# Antibody Fv design against a queuine/archaeosine tRNA-ribosyltransferase

The target was queuine/archaeosine tRNA-ribosyltransferase from Luteibacter, possibly a single domain of it.

Target sequence: MKYCDGQVSQLGDIVSLGGKLGTVVSDIDGGQYGISPEYSAEQWAYLGAGVMIEFESYGLIHYIEPEHDLVLVHRAESK

Starting Fv, numbered sequentially along each chain: VH: QVQLQQSGGGLVQPGGSMKIFCAASGFTFSDYTMDWVRQSPEKGLEWVAEIESAFFNYETYYAESVKGRFTITRDDSKSRMSLQMNSLRAEDTGIYYCSGRYKNIDYWGQGTTVTVSS VL: DIQLTQTPLSLPVSLGDQASISCRSSQSFSESLLGNLLHWYLQKPGQSPKLLIYKASNRASGVPDRFSGSGSGTDFTLKISSVEAEDLGVYFCSQPYGEPTFGGGTKLEIK

Backbone model:
């Protein structure tokens, strides 16, 4: 998935929507999935595209295209 | 057994200050987003403040009606949340509930009455 | 802020009746992939609110199947297929987007 600013979404991204934080927990486009069973390829790869985002306030949401006010706050601490 | 046990509250004069508390047991407190919600006959249920889990670096949010006067804090090592209320007004009177949520799970405390009156 | 308007304010019933409670939002949820972020709570007398239905139609854990939620966009409904004494109390809809808000409540009571 691409955010509205053109950046490509990645597993572990911290995002904001409506002032509430969320995390990309499954990156279906990139074939990268969170460790927990509820975020796994077995659960979500059948959707074929996009990402799963877990929000503190909104729950688990599937996005192929971003909402206009969905913004990347920062990437996961990885390297 | 999951429990959110509230304490504090009572009568306070306008312009005064009060701190109320919420103690958690029976679940992993650090995973939960915590909120204060108040209830009054005049306004019904009204969200007051939120503090995010450790994962989201404890970000805080406040209703406009309390912003600058109220401070939400948590101590995950003690499984405790508090609300410091300053410059209290008559319209802050109500029953204050602490609430915790994680995914589809939602817990509420028993409520604490705060009365702001002369 | 998204305002939530509940109707009716009071719903007198006999035990075993069907009951239907409406909640209308000031903004549509159907333009968002967040889905229908409309939740329902029951507050029994002298108790705190308890979650019944989340995201318009999903029953919370331990909630009997006589409770059902439906709707989308701006119009949402909670139905009770056969009212029991333990169902009496005040029902609230709520939404978490931006500044969270609650409906004014619907009191389910014996007529």

All structures and changes in binding described here were predicted computationally, not measured.

## Round 1

The replacements were T to H at position 33 in VH, and L to V at position 33 and G to L at position 98 in VL. VH T33 had hydrogen-bonded to target E56 (residues without a VH or VL label belong to the target). VL L33 had rested against Y63, and VL G98 had bonded to G18, backbone to backbone.

The design ranked better than the start and became the running best. VH H33 packed against E56 and S57, VL V33 against I61 and Y63, and VL L98 against G18, with a backbone bond to K20. Broader packing may have helped, though no single replacement could be credited.

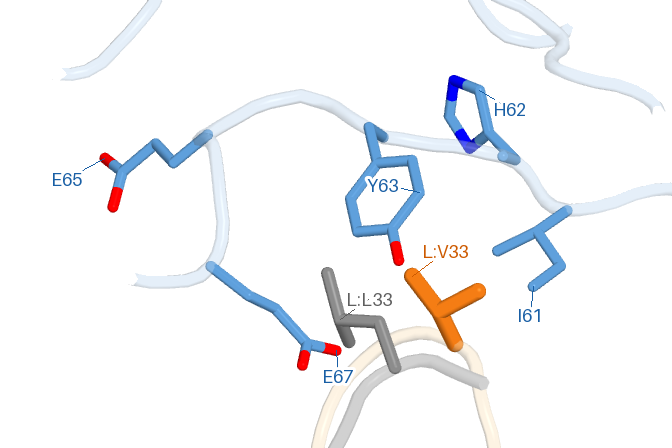
VL L to V at position 33 near I61, H62 and Y63, with the old side chain gray, the new one orange and target residues blue. Only one of the repeated predictions is pictured each time, with dashes for its possible hydrogen bonds; only those that persist from model to model count as bonds in the text.

## Round 2

VL received E to R at position 31 and L to G at position 98. VL E31 had made no lasting contact, while VL L98 had touched G18 and bonded to K20.

This pair ranked better and was kept. VL R31 formed a salt bridge with E67, and the restored VL G98 retained the backbone bond to K20. A positive charge probably suited this acidic patch better than a negative one.

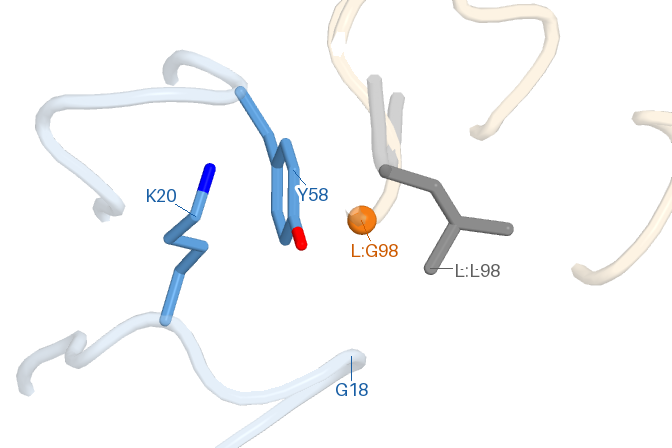
VL L to G at position 98, with G18, K20 and Y58.

## Round 3

The VL replacements were V to A at position 33, G to Q at position 35 and L to F at position 37. VL V33 had grazed H62, VL G35 had grazed I61, and VL L37 had packed against Y58 and I61.

The result ranked worse than the running best. VL A33 reached Y63 and E67, but VL Q35 found no stable partner and VL F37 kept only Y58. Neighbouring VL residues lost H62, suggesting that CDR-L1 fitted this strand less closely.

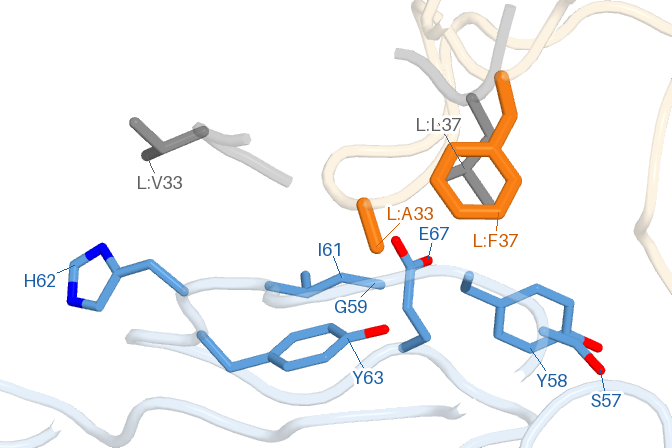
VL L to F at position 37 and V to A at position 33, with Y58, I61, Y63 and E67.

## Round 4

In CDR-H2, VH received E to W at position 52 and F to Y at position 56. VH E52 had lain against the like-charged E56, and VH F56 had covered I14, L21, G22 and E56.

The design ranked far worse. VH W52 packed against K20 and L21, while VH Y56 gained a hydrogen bond to T23 but left I14. VH H33 and VH E50 both lost S57, so the bulky indole may have displaced its neighbours, outweighing any relief of charge repulsion.

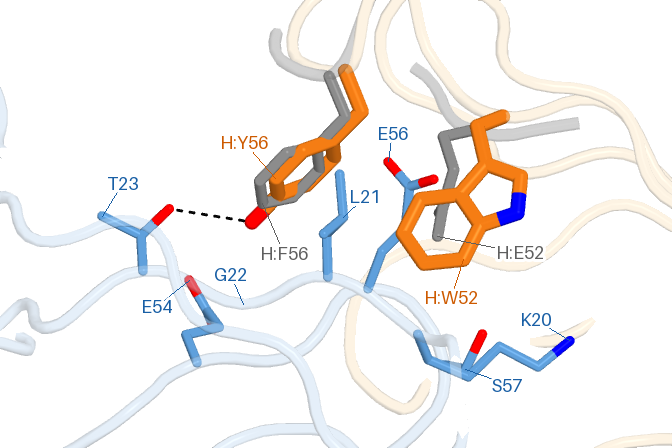
VH F to Y at position 56 and E to W at position 52, with K20, L21, T23 and E56.

## Round 5

This round combined R to V at position 101 in VH with L to F at position 37 and Y to R at position 97 in VL. VH R101 had brushed E56 and S57, and VL L37 had touched Y58 and I61. VL Y97 had packed against L17, G18 and Y58 and hydrogen-bonded to D69.

The combination ranked far worse, and no reliable complex was predicted. Removing the well-connected tyrosine was a plausible cause, but there were no new contacts to interpret.

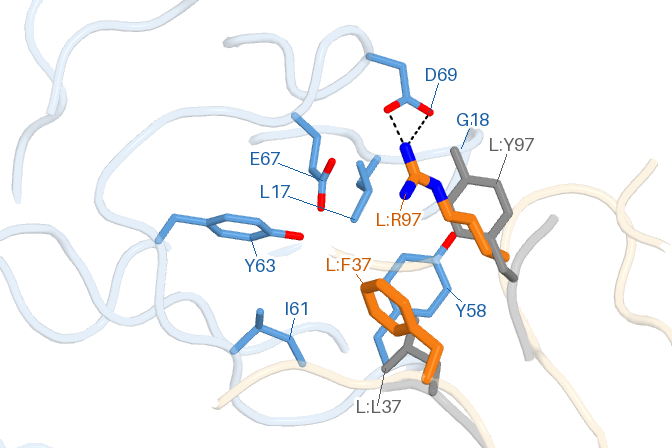
VL Y to R at position 97 and L to F at position 37, with L17, Y58, I61 and D69.

## Round 6

VH received H to T at position 33 and E to L at position 52. VH H33 had packed against E56 and S57, and VH E52 still sat close to E56.

Ranking better, this design became the running best. VH T33 recovered its hydrogen bond to E56, and VH L52 packed against the same glutamate without repelling it. VH K103 also gained a salt bridge with E54. The acidic surface probably favored a hydroxyl donor alongside a neutral, moderately sized side chain.

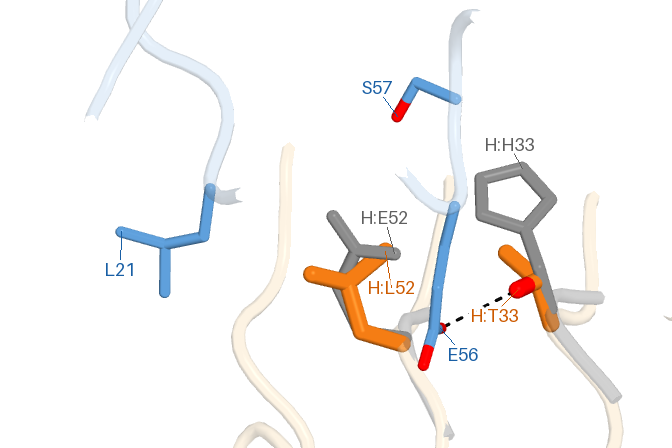
VH E to L at position 52 and H to T at position 33, with L21, E56 and S57.

## Round 7

The replacements were S to N at position 53 and F to Y at position 55 in VH, and L to F at position 37 in VL. VH S53 had bonded to E56 through backbone and side chain, VH F55 had touched T23, and VL L37 had touched Y58 and I61.

Together they ranked far worse. VH Y55 reached I14 and bonded to T23, and VL F37 added L17. However, VH N53 scarcely met E56, and VH T33 and VH L52 stopped packing against it. Loosening around E56 likely outweighed the aromatic gains.

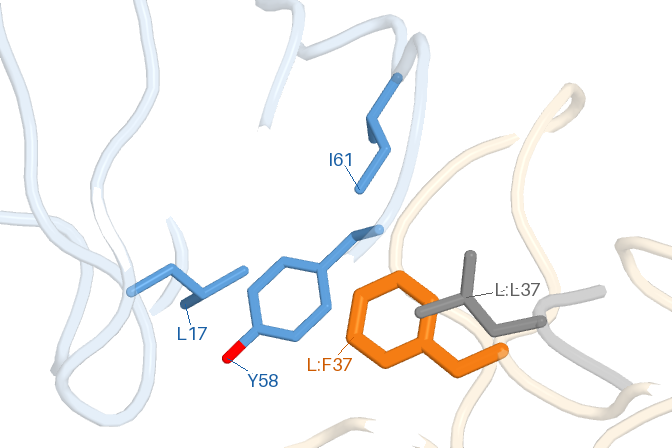
VL L to F at position 37, with L17, Y58 and I61.

## Round 8

VH received E to N at position 50 and R to Y at position 101, and VL received K to M at position 55. VH E50 had formed a salt bridge with K20 and a hydrogen bond to S57. VH R101 and VL K55 had bonded to the backbones of E56 and L60, respectively.

This variant ranked far worse. Each new side chain made only glancing contact, so the loss of polar anchors was the likely explanation.

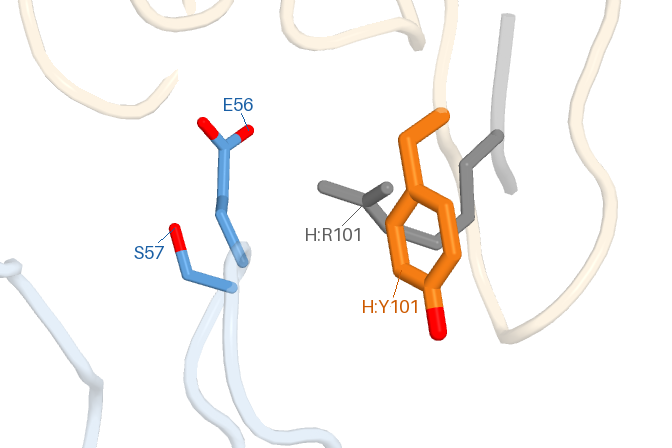
VH R to Y at position 101, with E56 and S57.

## Round 9

In CDR-L3, VL received Y to W at position 97 and G to A at position 98. VL Y97 had contacted L17, G18, Y58 and D69, and the VL G98 backbone had bonded to K20 and Y58.

The design ranked far worse, with no dependable binding arrangement predicted. Tryptophan lacks the hydroxyl that probably served D69. Crowding by alanine alone seemed less likely, since leucine had been accommodated there in round 1.

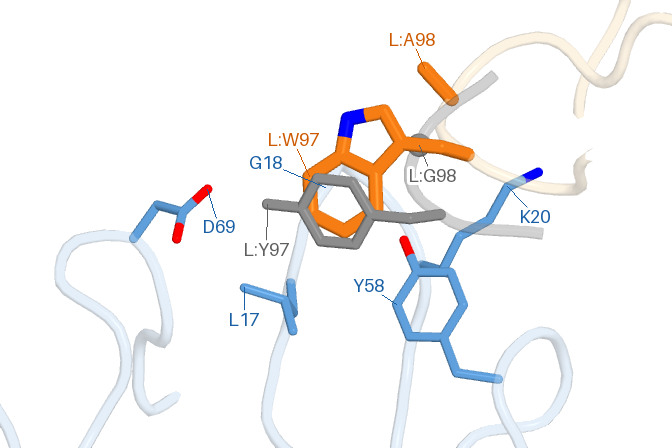
VL Y to W at position 97 and G to A at position 98, with L17, K20, Y58 and D69.

## Round 10

The replacements were L to S at position 52 in VH and S to N at position 32 in VL. VH L52 had packed against E56, whereas VL S32 had only skimmed H62.

The pair ranked worse. VL N32 stayed just as peripheral, VH S52 hardly reached E56, and the salt bridge from VH K103 to E54 disappeared. Serine was probably too small to supply leucine's packing.

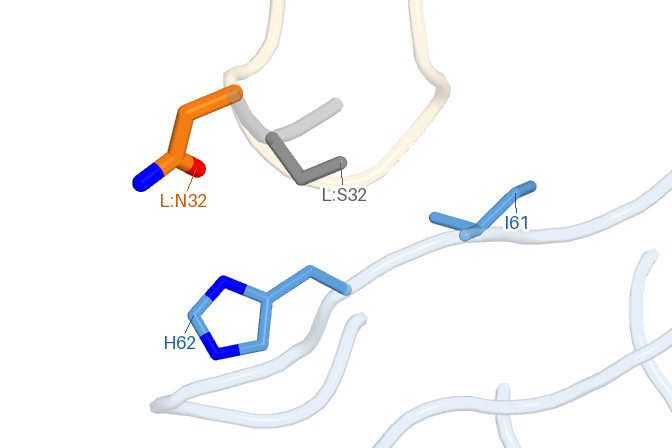
VL S to N at position 32, with I61 and H62.

## Round 11

This round paired S to H at position 53 in VH with L to E at position 34 in VL. VH S53 had hydrogen-bonded to E56, and VL L34 by then had no consistent partner.

The outcome ranked worse. VH H53 kept a side-chain bond to E56 and packed against it, but lost the backbone bond. VL E34 made no stable contact. The larger ring may have shifted CDR-H2, and the added charge may have suited the acidic target poorly.

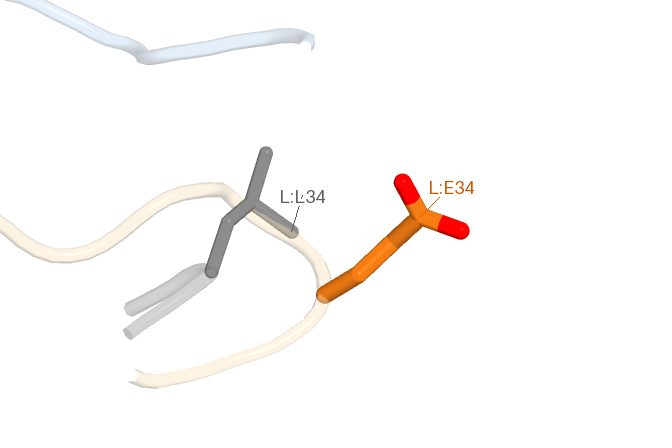
VL L to E at position 34, with the old binder laid onto the new pose and no target residue near enough to draw.

## Round 12

VH received R to H at position 101, and VL received S to G at position 32. VH R101 had bonded to the E56 backbone, and VL S32 had lightly touched H62.

The design ranked better and replaced the running best. VH H101 preserved the bond to E56, while VL G32 formed a backbone bond to E67. Glycine's flexibility may have let CDR-L1 approach that glutamate.

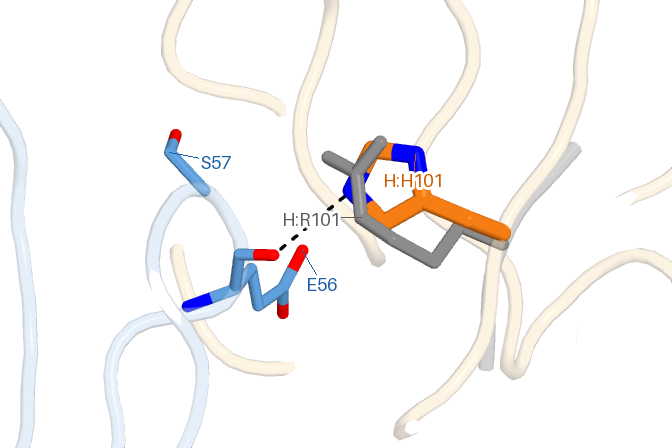
VH R to H at position 101, with E56 and S57.

## Round 13

The replacements were L to Q at position 52 in VH, and G to P at position 98 and P to A at position 100 in VL. VH L52 had packed against E56, VL G98 had bonded to K20 and Y58, and VL P100 had grazed K20.

This set ranked worse. VH Q52 kept E56 and added a bond to S57, but VH F55 and VH F56 left T23. VL A100 had no lasting contact, and VL P98 bonded only to K20. Proline's lack of a backbone NH could explain the lost bond to Y58.

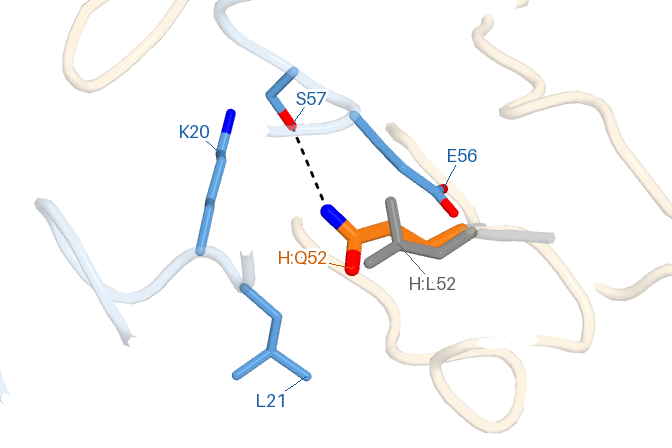
VH L to Q at position 52, with K20, L21, E56 and S57.

## Round 14

VH received S to T at position 53, and VL received G to A at position 35 and K to Q at position 55. VH S53 had bonded to E56, VL G35 had lacked a steady partner, and VL K55 had touched G59 and bonded to the L60 backbone.

The design ranked better and was carried forward. VH T53 kept serine's bonds and added packing against E56, VL A35 met I61, and VL Q55 bonded to the backbones of Y58 and L60. These modest changes apparently added contact while preserving the polar anchors.

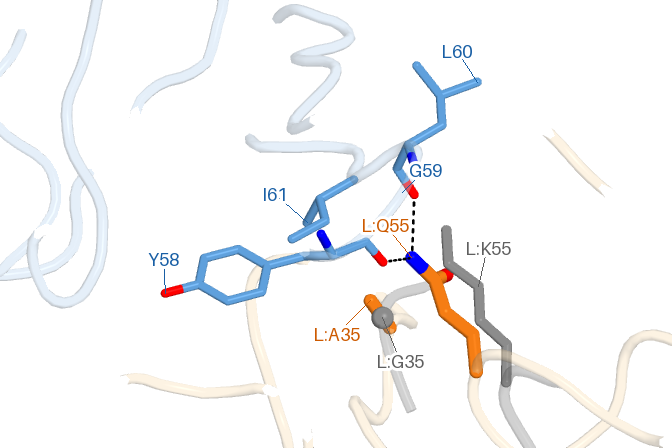
VL K to Q at position 55 and G to A at position 35, with Y58, G59, L60 and I61.

## Round 15

The replacements were T to I at position 33 in VH and L to R at position 37 in VL. VH T33 had packed against and bonded to E56, and VL L37 had rested on Y58.

The variant ranked far worse and yielded no trustworthy predicted complex. Isoleucine cannot donate a side-chain hydrogen bond, and arginine introduced charge at a nonpolar contact; either could have been responsible.

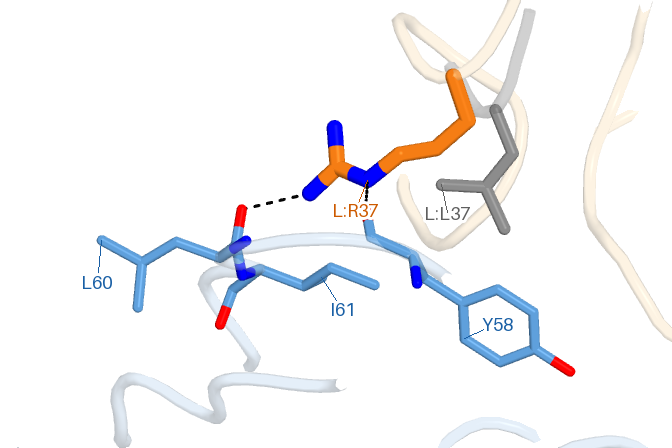
VL L to R at position 37, with Y58, L60 and I61.

## Round 16

This round combined F to Q at position 55 in VH with Y to Q at position 97 in VL. VH F55 had packed against T23, while VL Y97 had covered L17 and G18 and bonded to D69.

The design ranked worse. VH Q55 barely reached T23, and VL Q97 touched only Y58. VL R31 picked up L17 and salt bridges with E67 and D69, which evidently did not offset the loss of the aromatic rings.

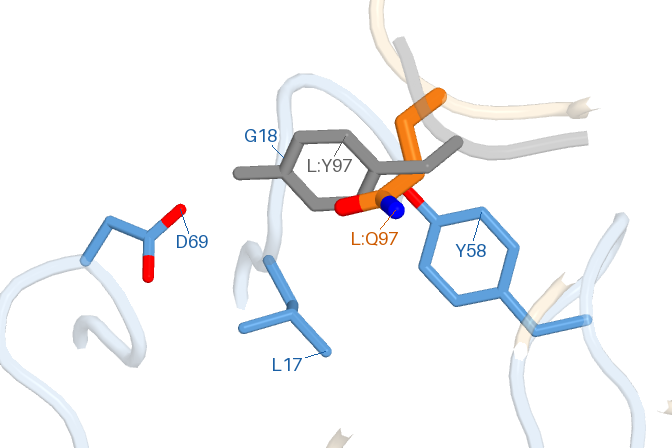
VL Y to Q at position 97, with L17, G18, Y58 and D69.

## Round 17

VL received A to G at position 35 and Y to D at position 97. VL A35 had packed against I61, and VL Y97 had contacted L17, G18 and D69.

The result ranked far worse. VL G35 lost I61, VL D97 bonded only to Y58, and VL G32 released E67, although VL R31 again bridged to E67 and D69. Aspartate probably sacrificed packing while bringing negative charge near D69.

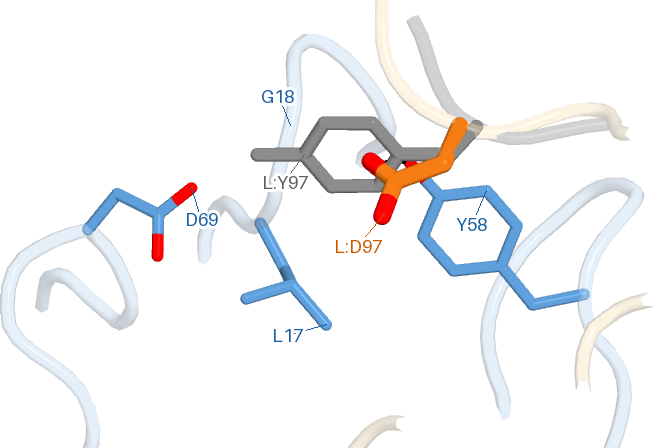
VL Y to D at position 97, with L17, G18, Y58 and D69.

## Final design and target preferences

The round 14 design was the overall best, ranking far better than the start with a confidently predicted interface. It differed from the start by L52, T53 and H101 in VH, and R31, G32, V33, A35 and Q55 in VL.

Final Fv: VH: QVQLQQSGGGLVQPGGSMKIFCAASGFTFSDYTMDWVRQSPEKGLEWVAEILTAFFNYETYYAESVKGRFTITRDDSKSRMSLQMNSLRAEDTGIYYCSGHYKNIDYWGQGTTVTVSS VL: DIQLTQTPLSLPVSLGDQASISCRSSQSFSRGVLANLLHWYLQKPGQSPKLLIYQASNRASGVPDRFSGSGSGTDFTLKISSVEAEDLGVYFCSQPYGEPTFGGGTKLEIK

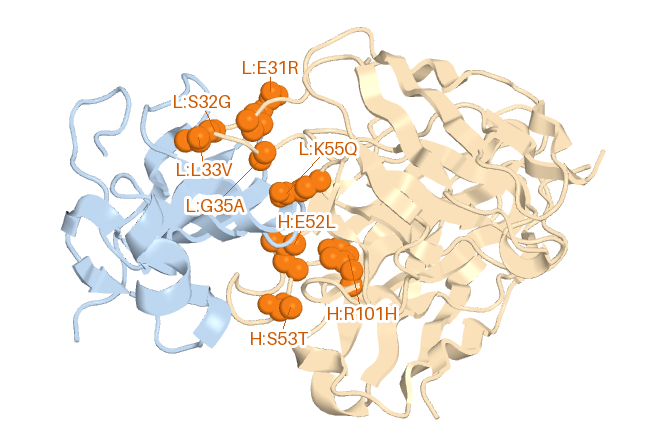
The final complex, with the target pale blue, the binder pale orange and side chains that differ from the start as orange spheres.

Because replacements were always combined, preferences at individual positions remained inferences. Around target E56, the predictions favored small hydroxyl donors at VH 33 and 53, leucine at VH 52 and histidine at VH 101. VH F55 and VH F56 covered the surface around T23, VH E50 bonded to S57, and VH K103 paired with E38.

In VL, the predictions favored tyrosine at 97 for L17, G18 and D69, followed by glycine at 98. They also favored arginine at 31, glycine at 32, compact aliphatic residues at 33, 35 and 37 along the surface from Y58 to I64, and a hydrogen-bond donor at 55. They argued against adding acidic residues near the target's carboxylates, bulky rings at VH 52 or VL 37, losing the hydrogen bonds to E56, and replacing VL Y97.